The starting design was a nanobody of 112 residues, set against a DNA-binding protein from Flavobacteriaceae, or possibly one domain of it. Every structure and outcome here came from structure prediction, and no binding was measured.

Target sequence: MNSIKNLERLQLLHFLIKMEQTGSPMELADKLRVGERTAYLLLEQLKDYKAKIAYDRSRKTYFYKNDFELEVSISVAVSNGGQITHLFDGSYFVKG

Starting nanobody, numbered sequentially along the chain: EVQLVESGGGLVQAGGSLRLSCVASGIGANTNSMAWYRQPPGNERDWVATIHGEFLVYADSVKGRFTVSRDNAKNTLYLQMNSLEPEDTATYYCWDLRRKIWGQGTLVTVSS

In silico complex, binder last:
């Protein structure tokens, strides 16, 4: 189960990999505000979604080996006595 | 629809500071997932920084000198640029990650 913060981190990770601007594993973890173990778990989550990810040691970046795009849509709605109120939070993806 | 307008560019001496603004307007405009890019004369656009939710990430070349912030009430993204160098000379653009739209750009010239 992913928290909303972890979904935001996953989108940021995807963006950094697309741009090839992740840095080393330690630098990536810092950018995501997590430890290296959690950064690897987020990378594994992208691989579970069928991303093919490699690491380039000379450029110090992860990159995609396949044509991969991450799209997450999050909506939050509440019902009080049959009245539905839509709440949005921080999901900011466009399928491309 | 959604439009991005940058401002605050100009001529500044090396070592100086400048603050750029990017105002997002139109239906659905917000500044939650935004980036700054720059295009040096005769070169391709280079990534500068991203603000995504609470996360701020910077290109190595500007880390420690540039700061991104936002004012949600004004739908405005800012780039504070300190310790400017001639290599920072470029047209600076904001970019909306969700809508994949560019602003028109604002020129920054850093003289030695």
């Amino acid at each position: 189960m992913n928290s909303i913060k972890n979904l935001e981190r996953l989108q940021l990770l995807h963006f950094l990999i697309k741009m090839e601007q992740t840095g080393s594993p330690m630098e990536l973890a810092d950018k995501l505000r997590v430890g290296e173990r959690t950064a690897y778990l987020l990378l594994e989550q992208l691989k579970d979604y069928k991303a093919k990810i490699a690491y380039d040691r000379s450029r110090k970046t992860y990159f995609y080996k396949n044509d991969f795009e991450l799209e997450v849509s999050i909506s939050v709605a509440v019902s009080n006595g049959g009245q539905i109120t839509h709440l949005f939070d921080g999901s900011y993806f466009v399928k491309g | 629809e959604v439009q991005l307008v940058e401002s605050g560019g100009g001529l500044v001496q090396a070592g100086g500071s400048l603050r750029l603004s990017c105002v997002a307007s139109g239906i659905g405009a917000n500044t939650n997932s935004m980036a700054w890019y720059r295009q040096p004369p005769g070169n391709e656009r280079d990534w500068v920084a991203t603000i995504h939710g609470e996360f701020l990430v910077y290109a190595d070349s500007v880390k420690g000198r540039f700061t991104v912030s936002r004012d949600n009430a004004k739908n405005t993204l800012y780039l504070q640029m300190n310790s400017l160098e001639p290599e920072d000379t470029a047209t600076y653009y904001c970019w909306d990650l969700r809508r994949k739209i560019w602003g028109q750009g604002t020129l920054v010239t850093v003289s030695s």

The nanobody met a largely helical surface, mostly through CDR2. Its Phe55 and Val57 lay around the target's Leu12, its His52 hydrogen-bonded to Glu8 and Gln11, and its Glu54 formed a salt bridge with Lys5. Thr50, together with Leu97 of CDR3, rested against the target's Phe15, while framework Trp47 met the target's Gln21.

## Candidate 1

We began with S33L+F55L. The binder's Ser33, in CDR1, only grazed the target's Tyr92, while Phe55 lay among Lys5, Arg9, Leu12, Leu32 and Arg33.

The modelled interface deteriorated, and the binder could not be placed reliably. Leucine may have filled the space around position 55 less well than a flat ring, though either replacement could have been responsible.

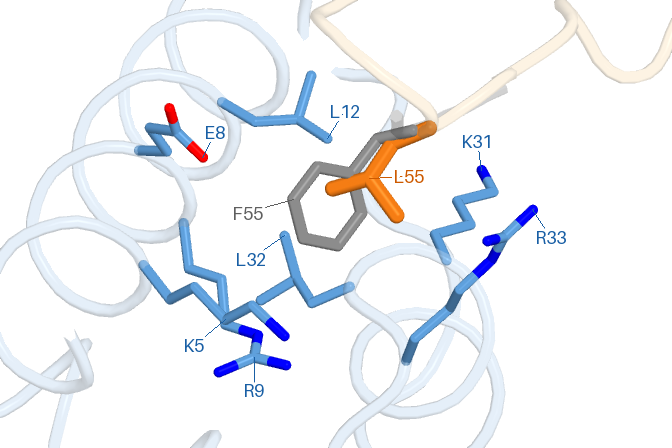
F55L near the target's Lys5, Leu12 and Arg33, with the old side chain gray, the new one orange and target residues blue. In every panel, a dashed line is a polar contact in that particular model; some don't hold up in repeat predictions, and the text doesn't count them.

## Candidate 2

T50D+F55Y changed two CDR2 residues: Thr50, against the target's Phe15, and Phe55, beside Leu12 and Leu32.

This time the modelled interface deteriorated sharply, leaving no dependable pose. Both replacements brought polar groups toward hydrophobic surface, where shedding water would probably have been costly.

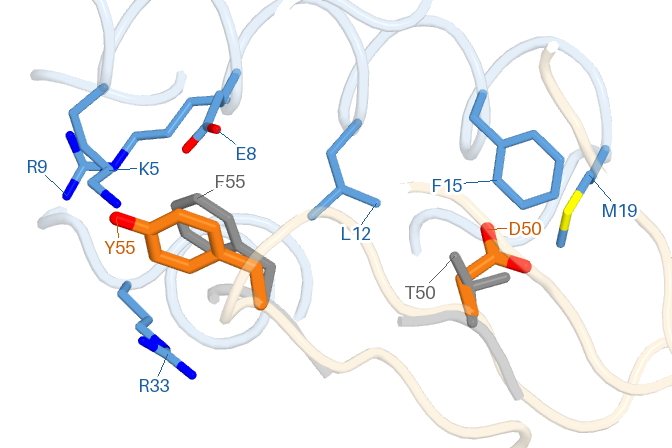
T50D+F55Y overlaid on the parent's pose, with the target's Leu12, Phe15 and Met19.

## Candidate 3

In T50N+R98S, the binder's Thr50 had again been touching Phe15, and Arg98 in CDR3 had leaned on the target's Tyr92.

A large deterioration of the modelled interface followed, and the binding position became uncertain. Asparagine lacks threonine's methyl group and serine lacks arginine's reach, so both may have given up nonpolar contact.

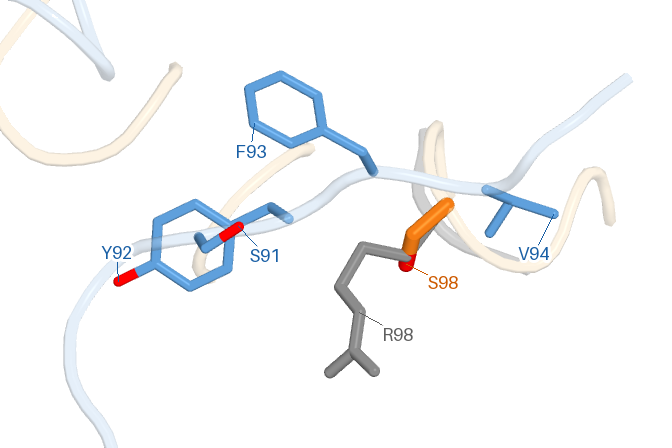
R98S overlaid on the parent's pose, near the target's Ser91, Tyr92 and Phe93.

## Candidate 4

Next came G53P+L97R. The binder's Gly53, in CDR2, had brushed Glu8, and Leu97 had sat against Phe15.

The modelled interface deteriorated badly, with no trustworthy placement. Proline could have strained the CDR2 turn, or arginine could have been a poor substitute for leucine on a hydrophobic patch.

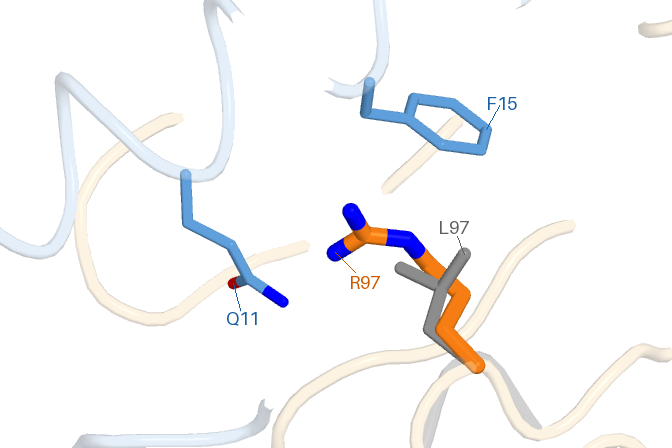
L97R overlaid on the parent's pose, beside the target's Gln11 and Phe15.

## Candidate 5

S33I+V57D replaced Ser33, at the fringe of the target's Tyr92, and Val57, which touched Leu12 and Lys31.

Here the modelled interface deteriorated greatly, and the pose was unresolved. Aspartate might have paired with Lys31, but it probably suited Leu12 poorly. Isoleucine may also have crowded position 33.

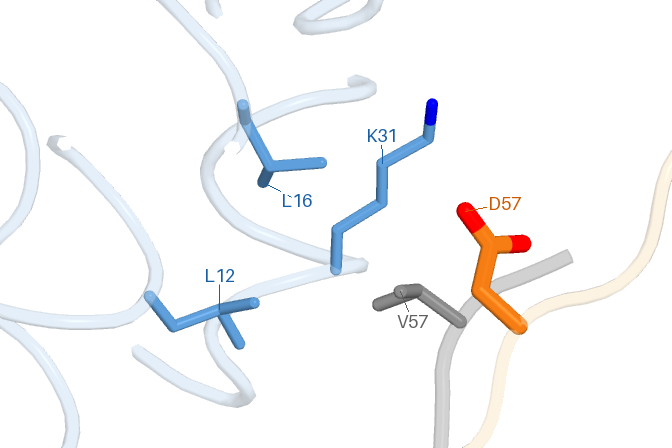
V57D with the target's Leu12, Leu16 and Lys31.

## Candidate 6

With S33E+L97I, the contacts in question were Ser33's faint one with Tyr92 and Leu97's with Phe15.

The result was a deterioration of the modelled interface, without a reliable pose. Isoleucine kept the hydrophobicity but branches closer to the backbone, which may have mattered, as may glutamate's added size and charge.

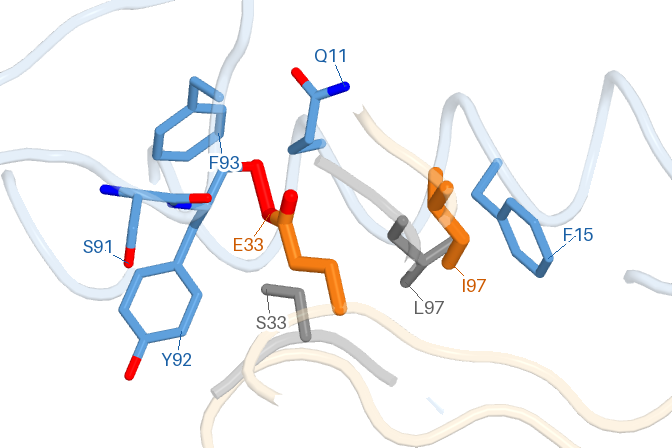
S33E+L97I near the target's Gln11, Phe15 and Tyr92.

## Candidate 7

V57L+K100E altered Val57, which touched Leu12 and Lys31, and Lys100 in CDR3, which just reached the target's Glu69.

The modelled interface improved, and this became the parent sequence. Leu57 kept valine's partners and added Leu16. Glu100 formed a salt bridge with the target's Lys18, despite lying near the similarly charged Glu69, and the binder's Ser33 now met Phe15. The extra hydrophobic contact, the charge pair or both could have explained the gain.

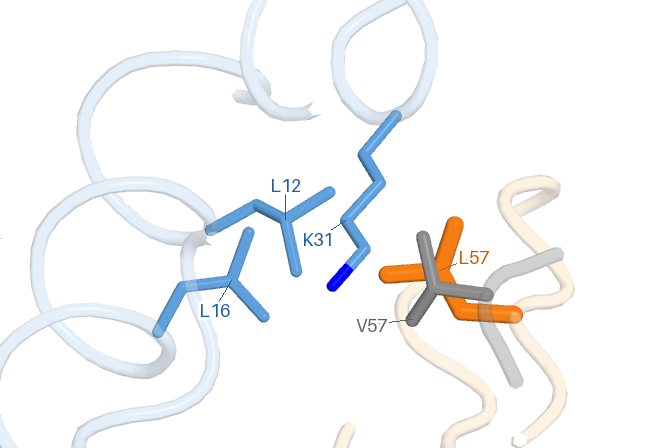
V57L among the target's Leu12, Leu16 and Lys31.

## Candidate 8

N32R+S33Y changed neighbors in CDR1. Asn32 had hydrogen-bonded to the backbone of the target's Ser91, and Ser33 had touched Phe15.

The pose shifted, and the modelled interface deteriorated severely. Arg32 formed a salt bridge with Glu8 and met Phe88, while Tyr33 hydrogen-bonded to Glu8 and lay against Gly90. However, the binder's His52 lost its bond to the Glu8 backbone and its contact with Phe15, and Leu97 left Met19. The larger side chains apparently won their contacts by displacing more useful ones.

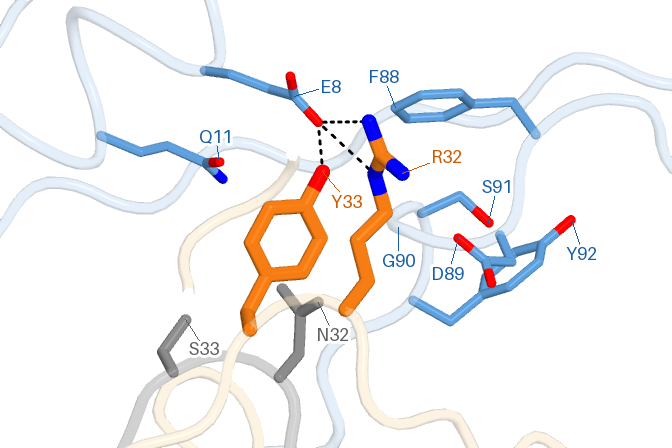
N32R+S33Y with the target's Glu8, Phe88 and Gly90.

## Candidate 9

L57K+L97V involved two binder leucines. Leu57 had touched Leu12, Leu16 and Lys31, and Leu97 had covered Phe15 and Met19.

The modelled interface deteriorated steeply, and no clear pose emerged. Lysine would have put a positive charge by the target's Lys31, and valine may have been too short to span Phe15 and Met19.

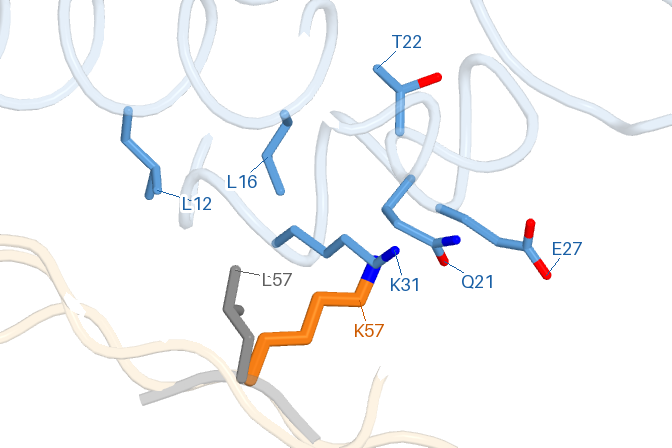
L57K overlaid on the parent's pose, near the target's Leu12, Leu16 and Lys31.

## Candidate 10

Then came N32T+E54W. The binder's Asn32 had bonded to the Ser91 backbone, and Glu54 had bonded through its own backbone to Arg33.

This pair made the modelled interface deteriorate. Thr32 merely skimmed Tyr92, Trp54 lay against Lys5 and Glu8, and both hydrogen bonds were gone. A bulky neutral ring probably suited this charged edge less well than an acid, although the threonine may have contributed.

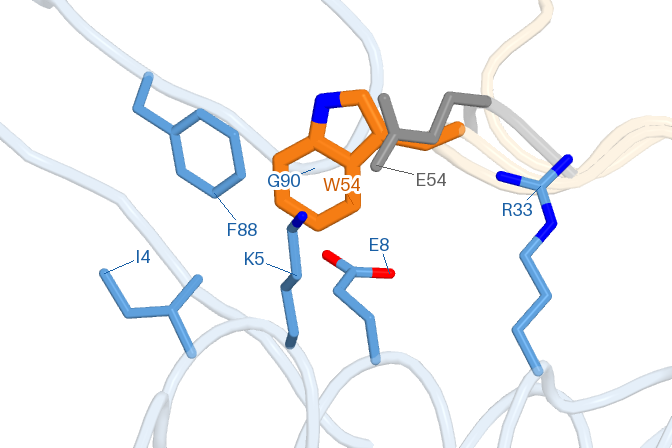
E54W beside the target's Lys5, Glu8 and Arg33.

## Candidate 11

F55N+L97Y replaced Phe55, then among Lys5, Glu8, Leu12, Leu32 and Arg33, and Leu97, over Phe15 and Met19.

Deterioration of the modelled interface was large, and the binder's placement was doubtful. Asparagine offered little of phenylalanine's nonpolar surface, and tyrosine may have been the wrong shape for leucine's space.

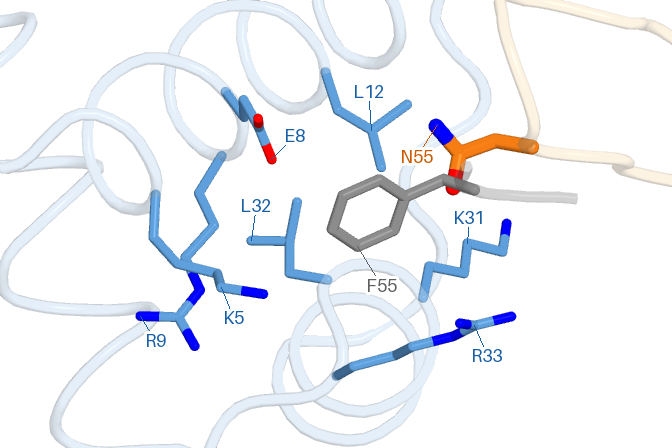
F55N with the target's Lys5, Leu12, Leu32 and Arg33.

## Candidate 12

R98L+E100D acted on CDR3. Arg98 had touched Phe15 and Tyr92 and formed a salt bridge with Glu71, while Glu100 had paired with Lys18 near Glu69.

The modelled interface held about level, so the parent sequence stayed. Leu98 lay against Phe15 and Glu71, the shorter Asp100 hardly reached Lys18, and the binder's Thr50 and Trp95 gained contact with Met19. Hydrophobic contact may have offset the lost salt bridges, or those bridges may have been worth little.

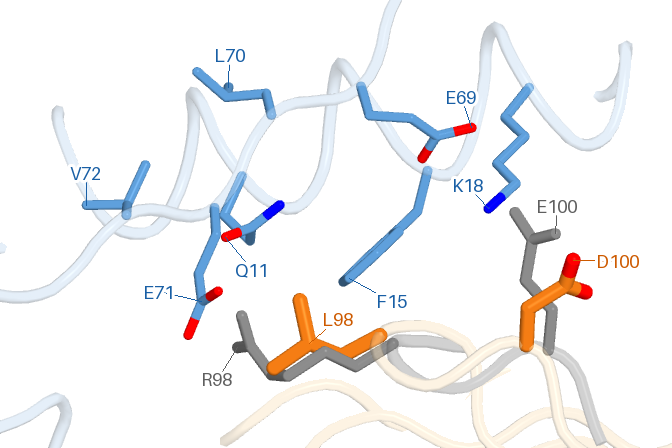
R98L+E100D near the target's Phe15, Lys18 and Glu71.

## Candidate 13

N32A+L56F exchanged Asn32, bonded to the Ser91 backbone, and Leu56 in CDR2, which only skirted Arg33.

There was essentially no change in the modelled interface, and neither replacement was kept. Ala32 touched the target's Val94, and Phe56 remained as marginal as leucine had been. The hydrogen bond from position 32 therefore seemed dispensable.

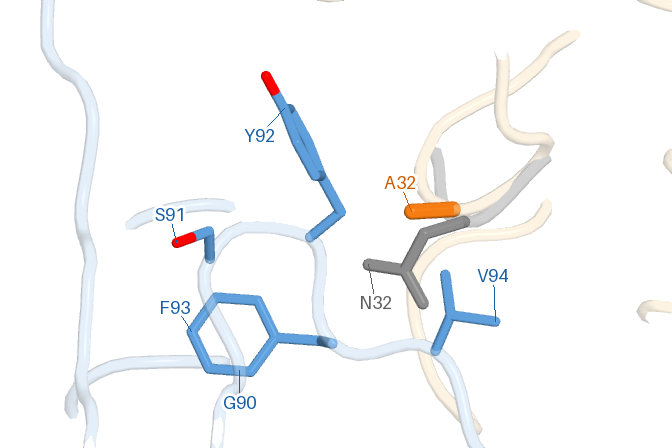
N32A near the target's Ser91, Tyr92 and Val94.

## Candidate 14

G53N+L57V gave a side chain to Gly53, which had brushed Glu8, and restored valine at Leu57, which had touched Leu12, Leu16 and Lys31.

An improvement in the modelled interface made this the parent sequence. Asn53 rested against Glu8, and Val57 kept Leu12 and Lys31 but let go of Leu16. Elsewhere, the binder's Thr50 gained Met19 and Glu54 settled against Lys5, although Phe55 lost Leu32 and Asp60 approached the similarly charged Glu27. Asparagine may have filled a gap, but its share could not be isolated. Reaching Leu16 was apparently not essential.

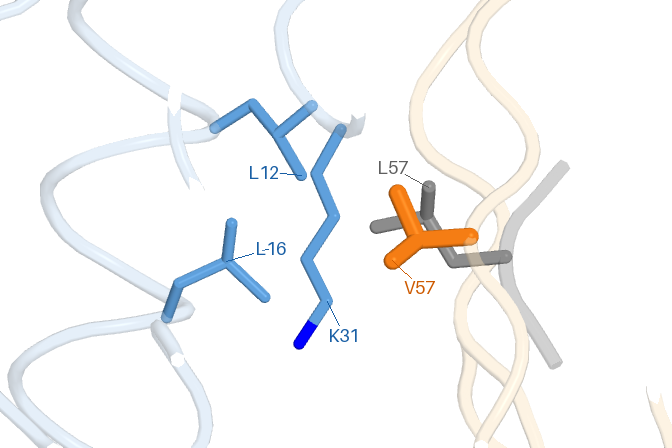
L57V with the target's Leu12, Leu16 and Lys31.

## Candidate 15

V57Y+Y58Q changed Val57, against Leu12 and Lys31, and the adjacent Tyr58, which had no lasting target contact.

The modelled interface deteriorated heavily, with no credible pose. Tyrosine was perhaps too large for a site that had accepted valine and leucine, or losing Tyr58 may have unsettled the binder's own structure.

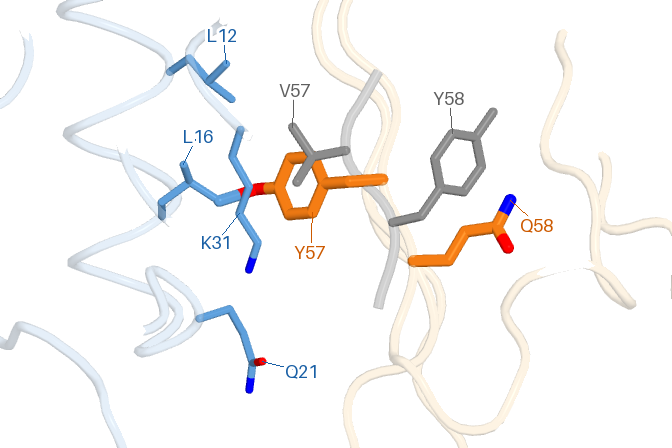
V57Y+Y58Q near the target's Leu12, Gln21 and Lys31.

## Candidate 16

In T31V+E54D, Thr31 of CDR1 had made no consistent target contact. Glu54 had lain against Lys5 and formed a salt bridge with it, close to the target's acidic Glu8.

The modelled interface improved, and both replacements were carried forward. Asp54 paired with both Lys5 and Arg33, though still near Glu8, and Phe55 regained Leu32. The shorter acid probably sat better between the positive charges. Val31 remained out of steady contact, but an indirect effect could not be excluded.

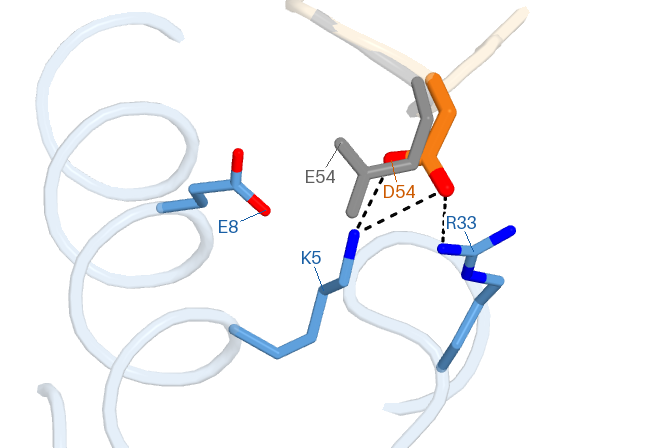
E54D with the target's Lys5, Glu8 and Arg33.

## The design and its target

Candidate 16 was the best overall, differing from the start by T31V+G53N+E54D+K100E. Its modelled interface was confidently predicted and greatly improved over the starting one.

Final sequence: EVQLVESGGGLVQAGGSLRLSCVASGIGANVNSMAWYRQPPGNERDWVATIHNDFLVYADSVKGRFTVSRDNAKNTLYLQMNSLEPEDTATYYCWDLRREIWGQGTLVTVSS

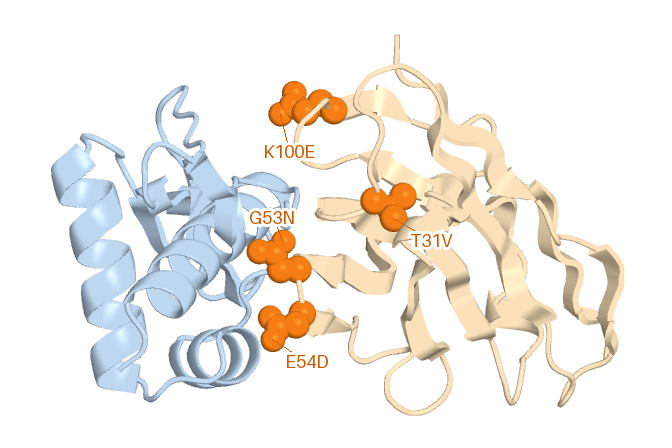
The whole final complex, with the target pale blue, the binder pale orange and the side chains that differ from the start as orange spheres.

The predictions favored hydrophobic cover over the target's Leu12, Phe15 and Met19. The binder supplied it with phenylalanine at 55, valine or leucine at 57, leucine at 97 and threonine at 50. His52, which was never varied, touched Leu12 and Phe15 and bonded to the Glu8 backbone.

Around that core, the predictions favored polar partners: asparagine at 53 hydrogen-bonding to Glu8, aspartate at 54 between Lys5 and Arg33, and glutamate at 100 reaching Lys18. Positions 32, 56 and 98 accepted some substitution.

They disfavored candidates that enlarged Ser33, put charge or a ring at 57, made 50 more polar, placed proline at 53 or tryptophan at 54, or replaced Phe55 or Leu97, even with similar residues. Because replacements always came in pairs, these preferences remained inferences. Taken together, the predictions favored keeping the hydrophobic center closely fitted and matching charges around its rim.